The starting design is a 90-residue minibinder that lays a four-stranded sheet across a mostly helical surface of KipR, an HTH-type transcriptional regulator from Oxalobacteraceae.

Target sequence: MADYTIDAVEDAVKLLFLVAQAPGLGVTELSVRAGNTKARTFRMLRTLEKHGLVMRDTRTPLYTLGHHALYLGLAAGSQAALALAAGRVMQQVGMVCGESVQLRIRDGQESLCIARWEHPQHARLGPRRVGIRRPLHAGAAGKVLLAHAPPHVLEAVMAHTRASFTQATLVSKSSLRHALAKIQGLGYGLSYGEVVPGAVAVAAPVRDASREVVAVLSVAGPEARIAGAGMTAVIEAAVMAARDLSEQIGFR

Starting design: ADFIFFIRRNGRGNVSSRIARNKNLPATDDDVRRARAFLSRAARLAAAGDDRAIERLVRSDGDARAVLAPFRSSSADGLRVRFIIRYTIP

On the binder's third strand, Phe71 sits among the target's Gln92, Val93, Met240, Ala241 and Asp244. Binder Val67 and Ala69 lie against target Val96, while binder Arg72 and Ser74 form hydrogen bonds in the area of target Arg243, Asp244 and Glu247. The fourth strand sets Ile84 against the target's Val96, Ala237 and Met240. On the first two strands, Ile4 and Phe6 cover target Ala233, and Arg8 and Arg18 form salt bridges with target Glu236.

All structures and effects on binding described here are computed predictions, not measurements. Each variant carries one or two swaps in the binder and is compared with the baseline, the best design up to that point.

## Phe71Gln + Ser74Gln

Phe71Gln + Ser74Gln is expected to hurt binding badly. The variant cannot be placed reliably on the target. It gives up both a ring nestled between helices and a small residue that hydrogen-bonds to target Glu247. Losing the ring is a plausible cause, but the two swaps are not tested apart.

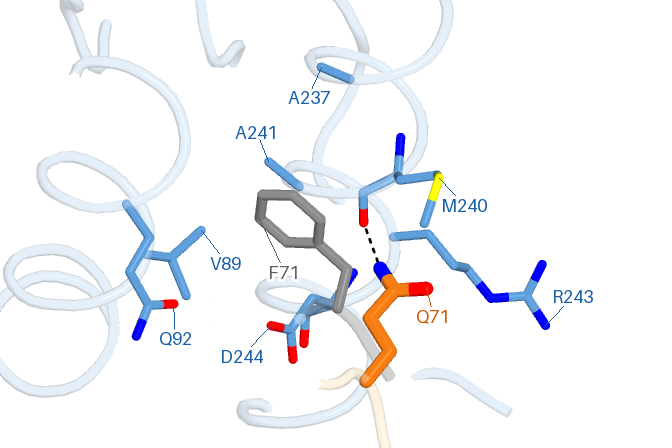
Phe71Gln near target Gln92, Met240 and Asp244, with the old side chain in gray, the new one in orange and target residues in blue. Here and below, any dashes link polar atoms that lie close in one sampled model; the description keeps to bonds found in a majority of the models.

## Ala69Phe

Ala69Phe is also expected to hurt a great deal. Alanine fits against the target's Gln92 and Val96, whereas phenylalanine yields no dependable model of the complex. The sheet probably runs too close to the helix here to admit a ring.

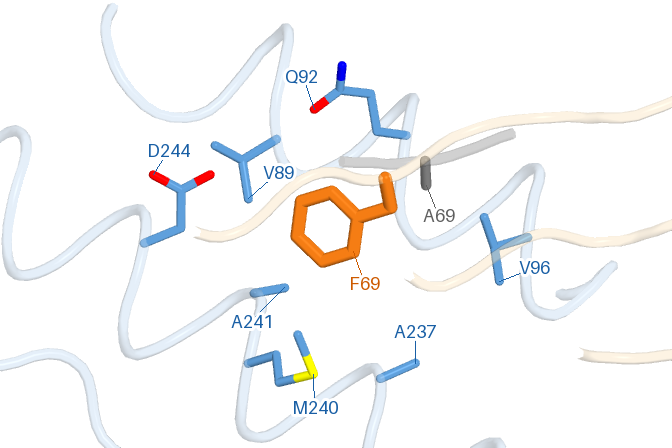
Ala69Phe with target residues including Val89, Gln92 and Val96.

## Phe5Leu + Arg8Lys

Together, Phe5Leu + Arg8Lys are expected to help, and this variant becomes the baseline. Binder position 5 makes no lasting contact with the target as either residue, and Lys8 drops the salt bridge that arginine makes with target Glu236. The contacts do not explain the gain, and neither swap can be credited alone.

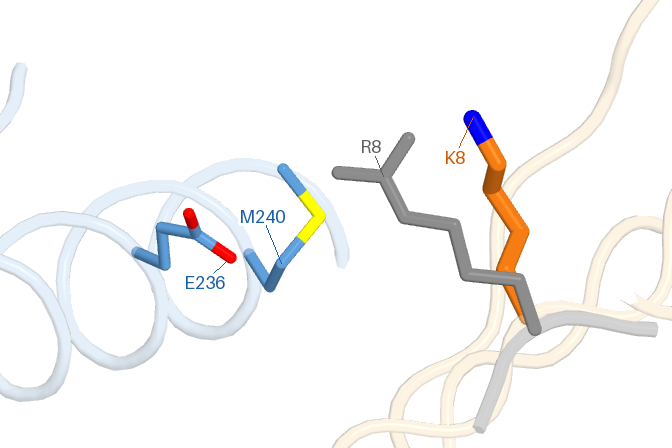
Arg8Lys beside target Glu236 and Met240.

## Phe71Asp

With Phe71Asp, the expectation is that binding is severely hurt. The ring's packing against target Val93, Met240 and Ala241 gives way to an uncertain placement of the whole binder. Aspartate would bring a short, charged side chain into a largely nonpolar pocket next to target Asp244. As with the earlier glutamine, the result suggests that this site needs hydrophobic bulk.

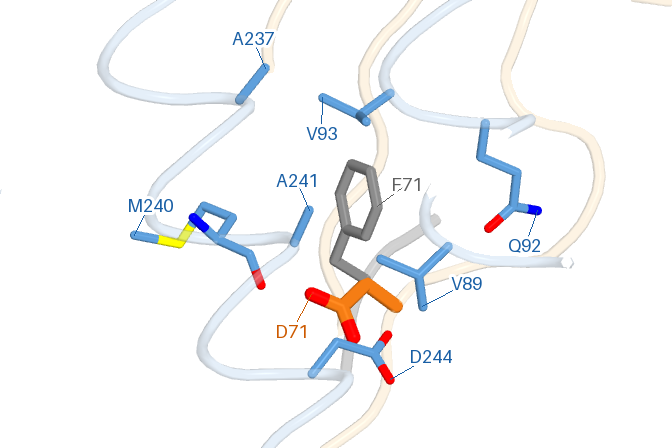
Phe71Asp laid onto the baseline's pose, among target Val93, Met240, Ala241 and Asp244.

## Pro26Arg + Ile84Phe

The pair Pro26Arg + Ile84Phe is expected to hurt considerably. In the baseline, binder Pro26 lies in a loop with no stable hold on the target, and Ile84 touches target Val96 and Ala237. No trustworthy bound arrangement emerges for the variant. From this result alone, either a loosened loop or the larger side chain could be responsible.

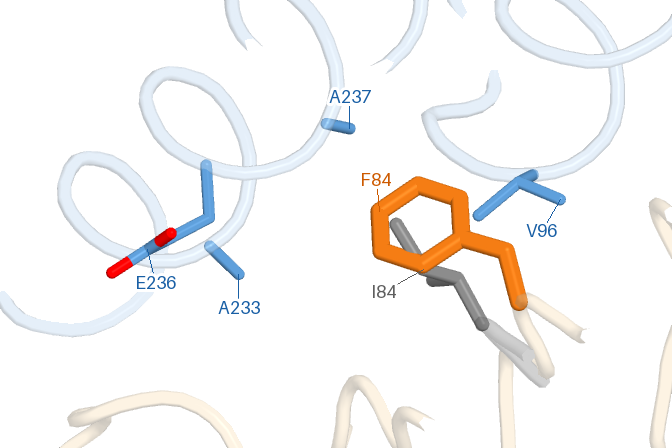
Ile84Phe near target Val96, Ala233, Glu236 and Ala237.

## Ile84Phe

On its own, Ile84Phe is expected to help, and it is carried forward. The ring keeps the contacts with target Val96 and Ala237 and extends to Glu236 and Met240, although binder Phe6 loses touch with target Glu236. Fuller coverage of the helix probably explains the gain. The previous setback therefore points to Pro26Arg, alone or in combination with the ring.

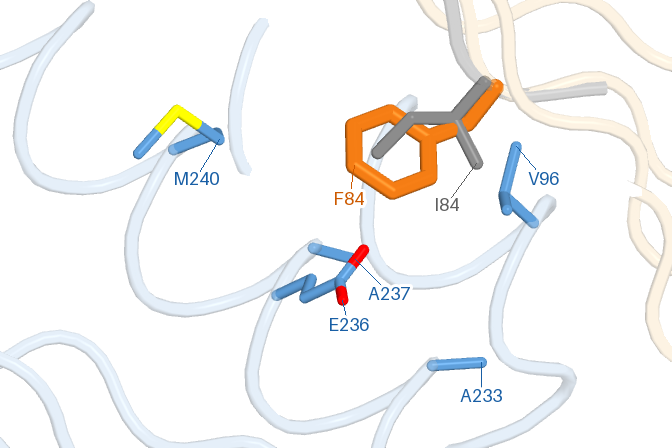
Ile84Phe with target Val96, Glu236, Ala237 and Met240.

## Asn22Asp + Ser73Lys

Asn22Asp + Ser73Lys is expected to hurt sharply. Binder Ser73 rests against target Arg243; lysine also reaches target Glu247, but puts its positive charge close to that arginine. In the binder's loop, residue 22 shifts from grazing target Gly228 and Ala229 to grazing Arg225, and binder Asn24 loses its hydrogen bond to the backbone of target Ala224. Repulsion and the altered loop may both contribute.

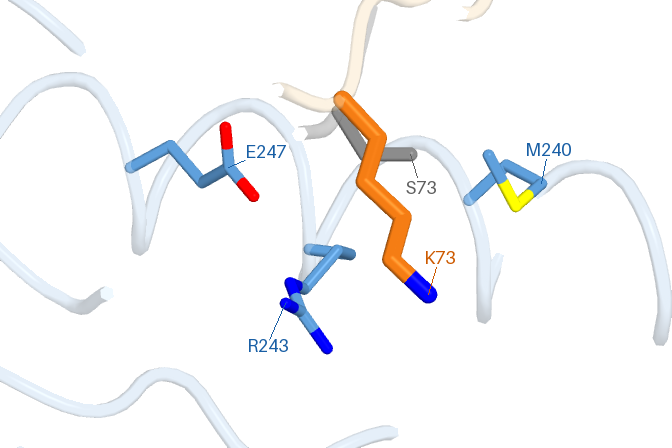
Ser73Lys alongside target Met240, Arg243 and Glu247.

## Arg72Glu

Reversing a charge with Arg72Glu is expected to hurt greatly. Binder Arg72 uses its backbone to hydrogen-bond with target Asp244. Glutamate could in principle do the same, yet the variant finds no convincing position on the target. Repulsion between the two acidic side chains is a likely reason.

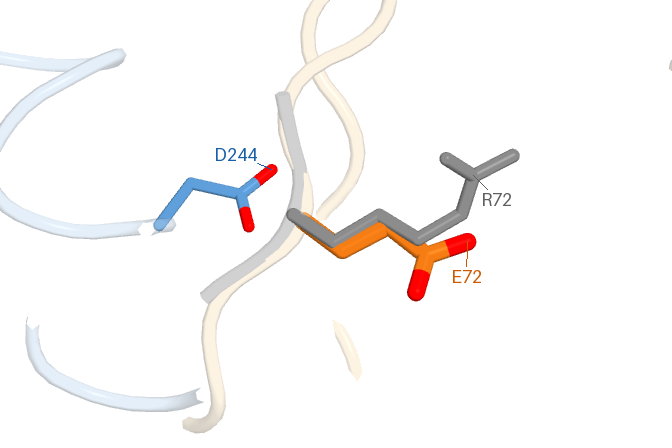
Arg72Glu superimposed on the baseline's pose, next to target Asp244.

## Phe6Ile

Phe6Ile is expected to help and joins the baseline. Both side chains lie against target Ala233, and the one new contact is elsewhere, a hydrogen bond from binder Asn22 to the backbone of target Ala224. Isoleucine's branched shape suits a strand and may let the sheet settle better, though the local contacts reveal little.

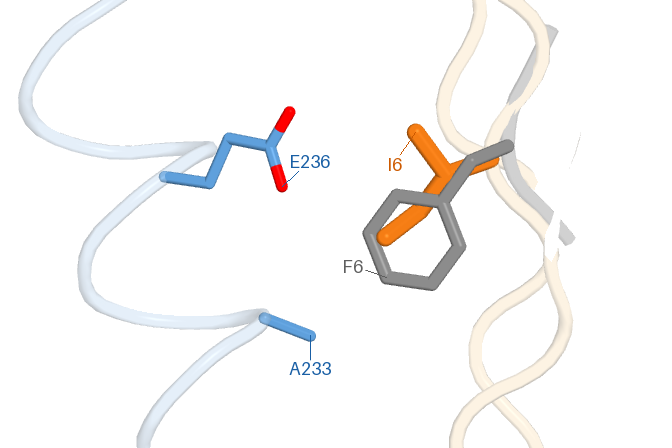
Phe6Ile facing target Ala233 and Glu236.

## Lys8Arg + Ala20His

Combining Lys8Arg + Ala20His is expected to help, so both swaps are kept. The returning Arg8 restores its salt bridge with target Glu236, and His20 presses on target Ala233, which alanine only brushes. Binder Ile4 and Asn22 gain packing against target Ala229, as does binder Ile6 against target Glu236. In exchange, binder Arg18 loses its salt bridge and Asn22 its recent hydrogen bond. The closer fit may outweigh these losses, but each swap's share is unknown.

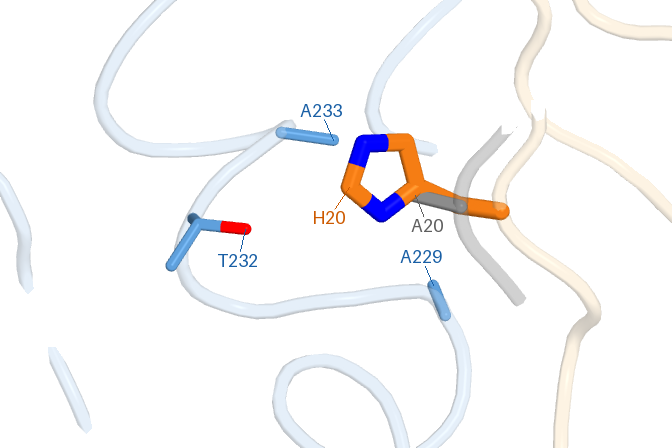
Ala20His near target Ala229, Thr232 and Ala233.

## Ser73Lys

As a single swap, Ser73Lys is expected to hurt badly. Lysine retains serine's contact with target Arg243 but again brings two positive charges together. Neighbouring binder Ser74 loses its backbone hydrogen bonds to target Arg243 and Glu247, although binder Arg18 regains its salt bridge with target Glu236. Repulsion seems to disturb this end of the strand, even without Asn22Asp.

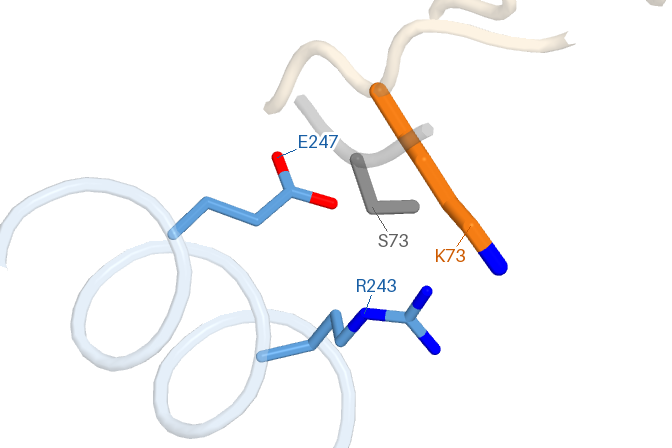
Ser73Lys with target Arg243 and Glu247.

## Ile4Glu + Arg21Leu

Binding is expected to be hurt substantially by Ile4Glu + Arg21Leu. Beforehand, binder Ile4 covers target Ala229 and Ala233, while binder Arg21 only skims target Gly228 and Ala229. Afterwards, the binder's placement is unresolved. A charge against two alanines is the more obvious suspect, but Arg21Leu cannot be cleared.

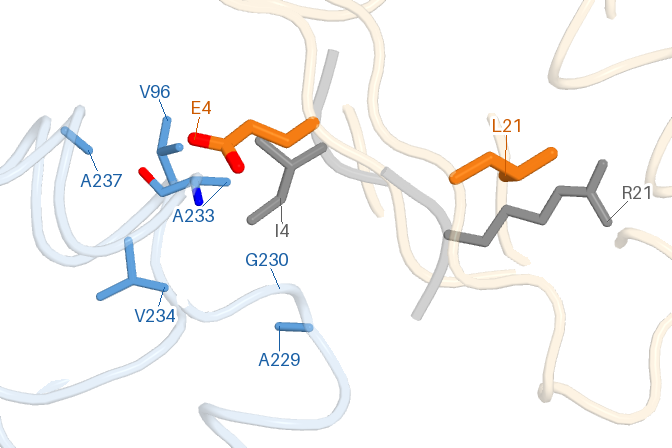
Ile4Glu + Arg21Leu laid onto the baseline's pose, near target Val96, Ala229 and Ala233.

## Ile6Pro

Ile6Pro is expected to hurt severely. Isoleucine contacts target Ala233 and Glu236, while the proline variant gives no reliable complex. Proline lacks the backbone NH used in strand pairing, so it probably distorts the sheet at a position that accepts both phenylalanine and isoleucine.

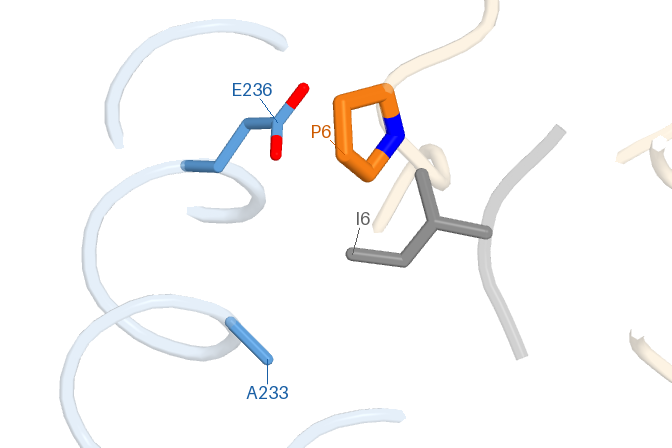
Ile6Pro overlaid on the baseline's pose, beside target Ala233 and Glu236.

## Arg80Lys + Phe84Glu

The variant Arg80Lys + Phe84Glu is expected to hurt by a wide margin. Its bound position is too uncertain to assign contacts. The first swap preserves a positive charge that sits near target Arg243 in the baseline. The second trades a well-packed ring for an acid beside target Val96 and Glu236, making it the likelier cause, though it is not isolated.

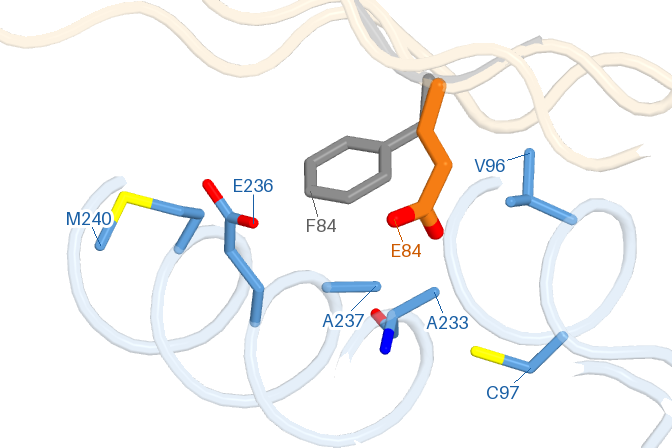
Phe84Glu placed on the baseline's pose, among target Val96, Glu236, Ala237 and Met240.

## Ser73Asp + Phe84Val

Ser73Asp + Phe84Val is expected to hurt heavily. Despite its opposite charge, binder Asp73 hardly reaches target Arg243, and the binder's backbone loses hydrogen bonds from Arg72 to target Asp244 and from Ser74 to target Arg243. Valine holds on to target Val96 and Ala237 but falls short of Glu236 and Met240. Either the thinner packing or the lost bonds could account for the result.

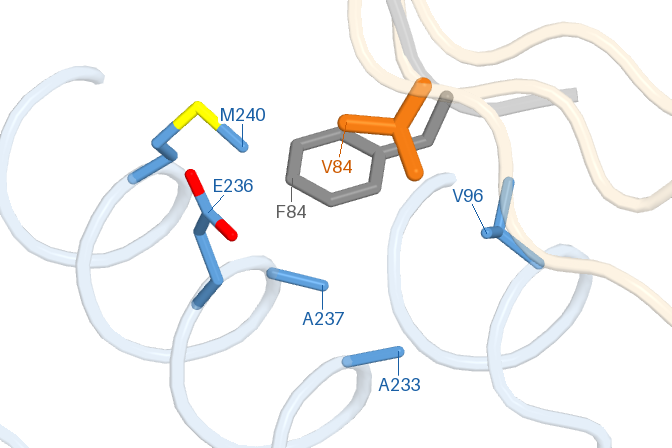
Phe84Val near target Val96, Glu236, Ala237 and Met240.

## The resulting design

The best design is the baseline reached with Lys8Arg + Ala20His. It differs from the start by Phe5Leu + Phe6Ile + Ala20His + Ile84Phe, which together are expected to help greatly, and its interface is modelled with confidence.

Final design: ADFILIIRRNGRGNVSSRIHRNKNLPATDDDVRRARAFLSRAARLAAAGDDRAIERLVRSDGDARAVLAPFRSSSADGLRVRFFIRYTIP

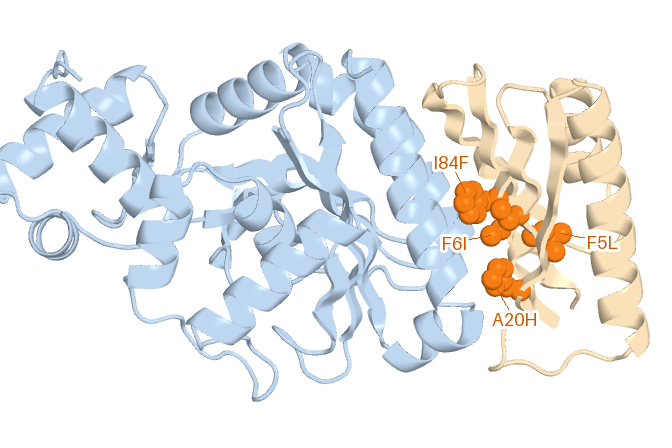
The final complex, with the target in pale blue, the binder in pale orange and the side chains that differ from the start as orange spheres.

## What KipR wants from a binder

The predictions favor an intact sheet with large hydrophobic side chains at binder positions 71 and 84. Phenylalanine does best at both among the residues tried, covering the target's surface around Val93, Val96, Ala237 and Met240. Nearby, they favor a small residue at binder position 69, and Ile4, Ile6 and His20 over target Ala233. Polar contacts border this core: binder Arg8 and Arg82 pair with target Glu236, and the backbone of binder residues 72 and 74 bonds to target Arg243, Asp244 and Glu247, with serine preferred between them.

Single swaps argue against an acid at binder position 71 or 72, a bulky ring at 69, lysine at 73 and proline at 6. Paired swaps suggest, less firmly, avoiding acids at binder positions 4 and 84, a smaller side chain at 84 and arginine in place of the loop's Pro26.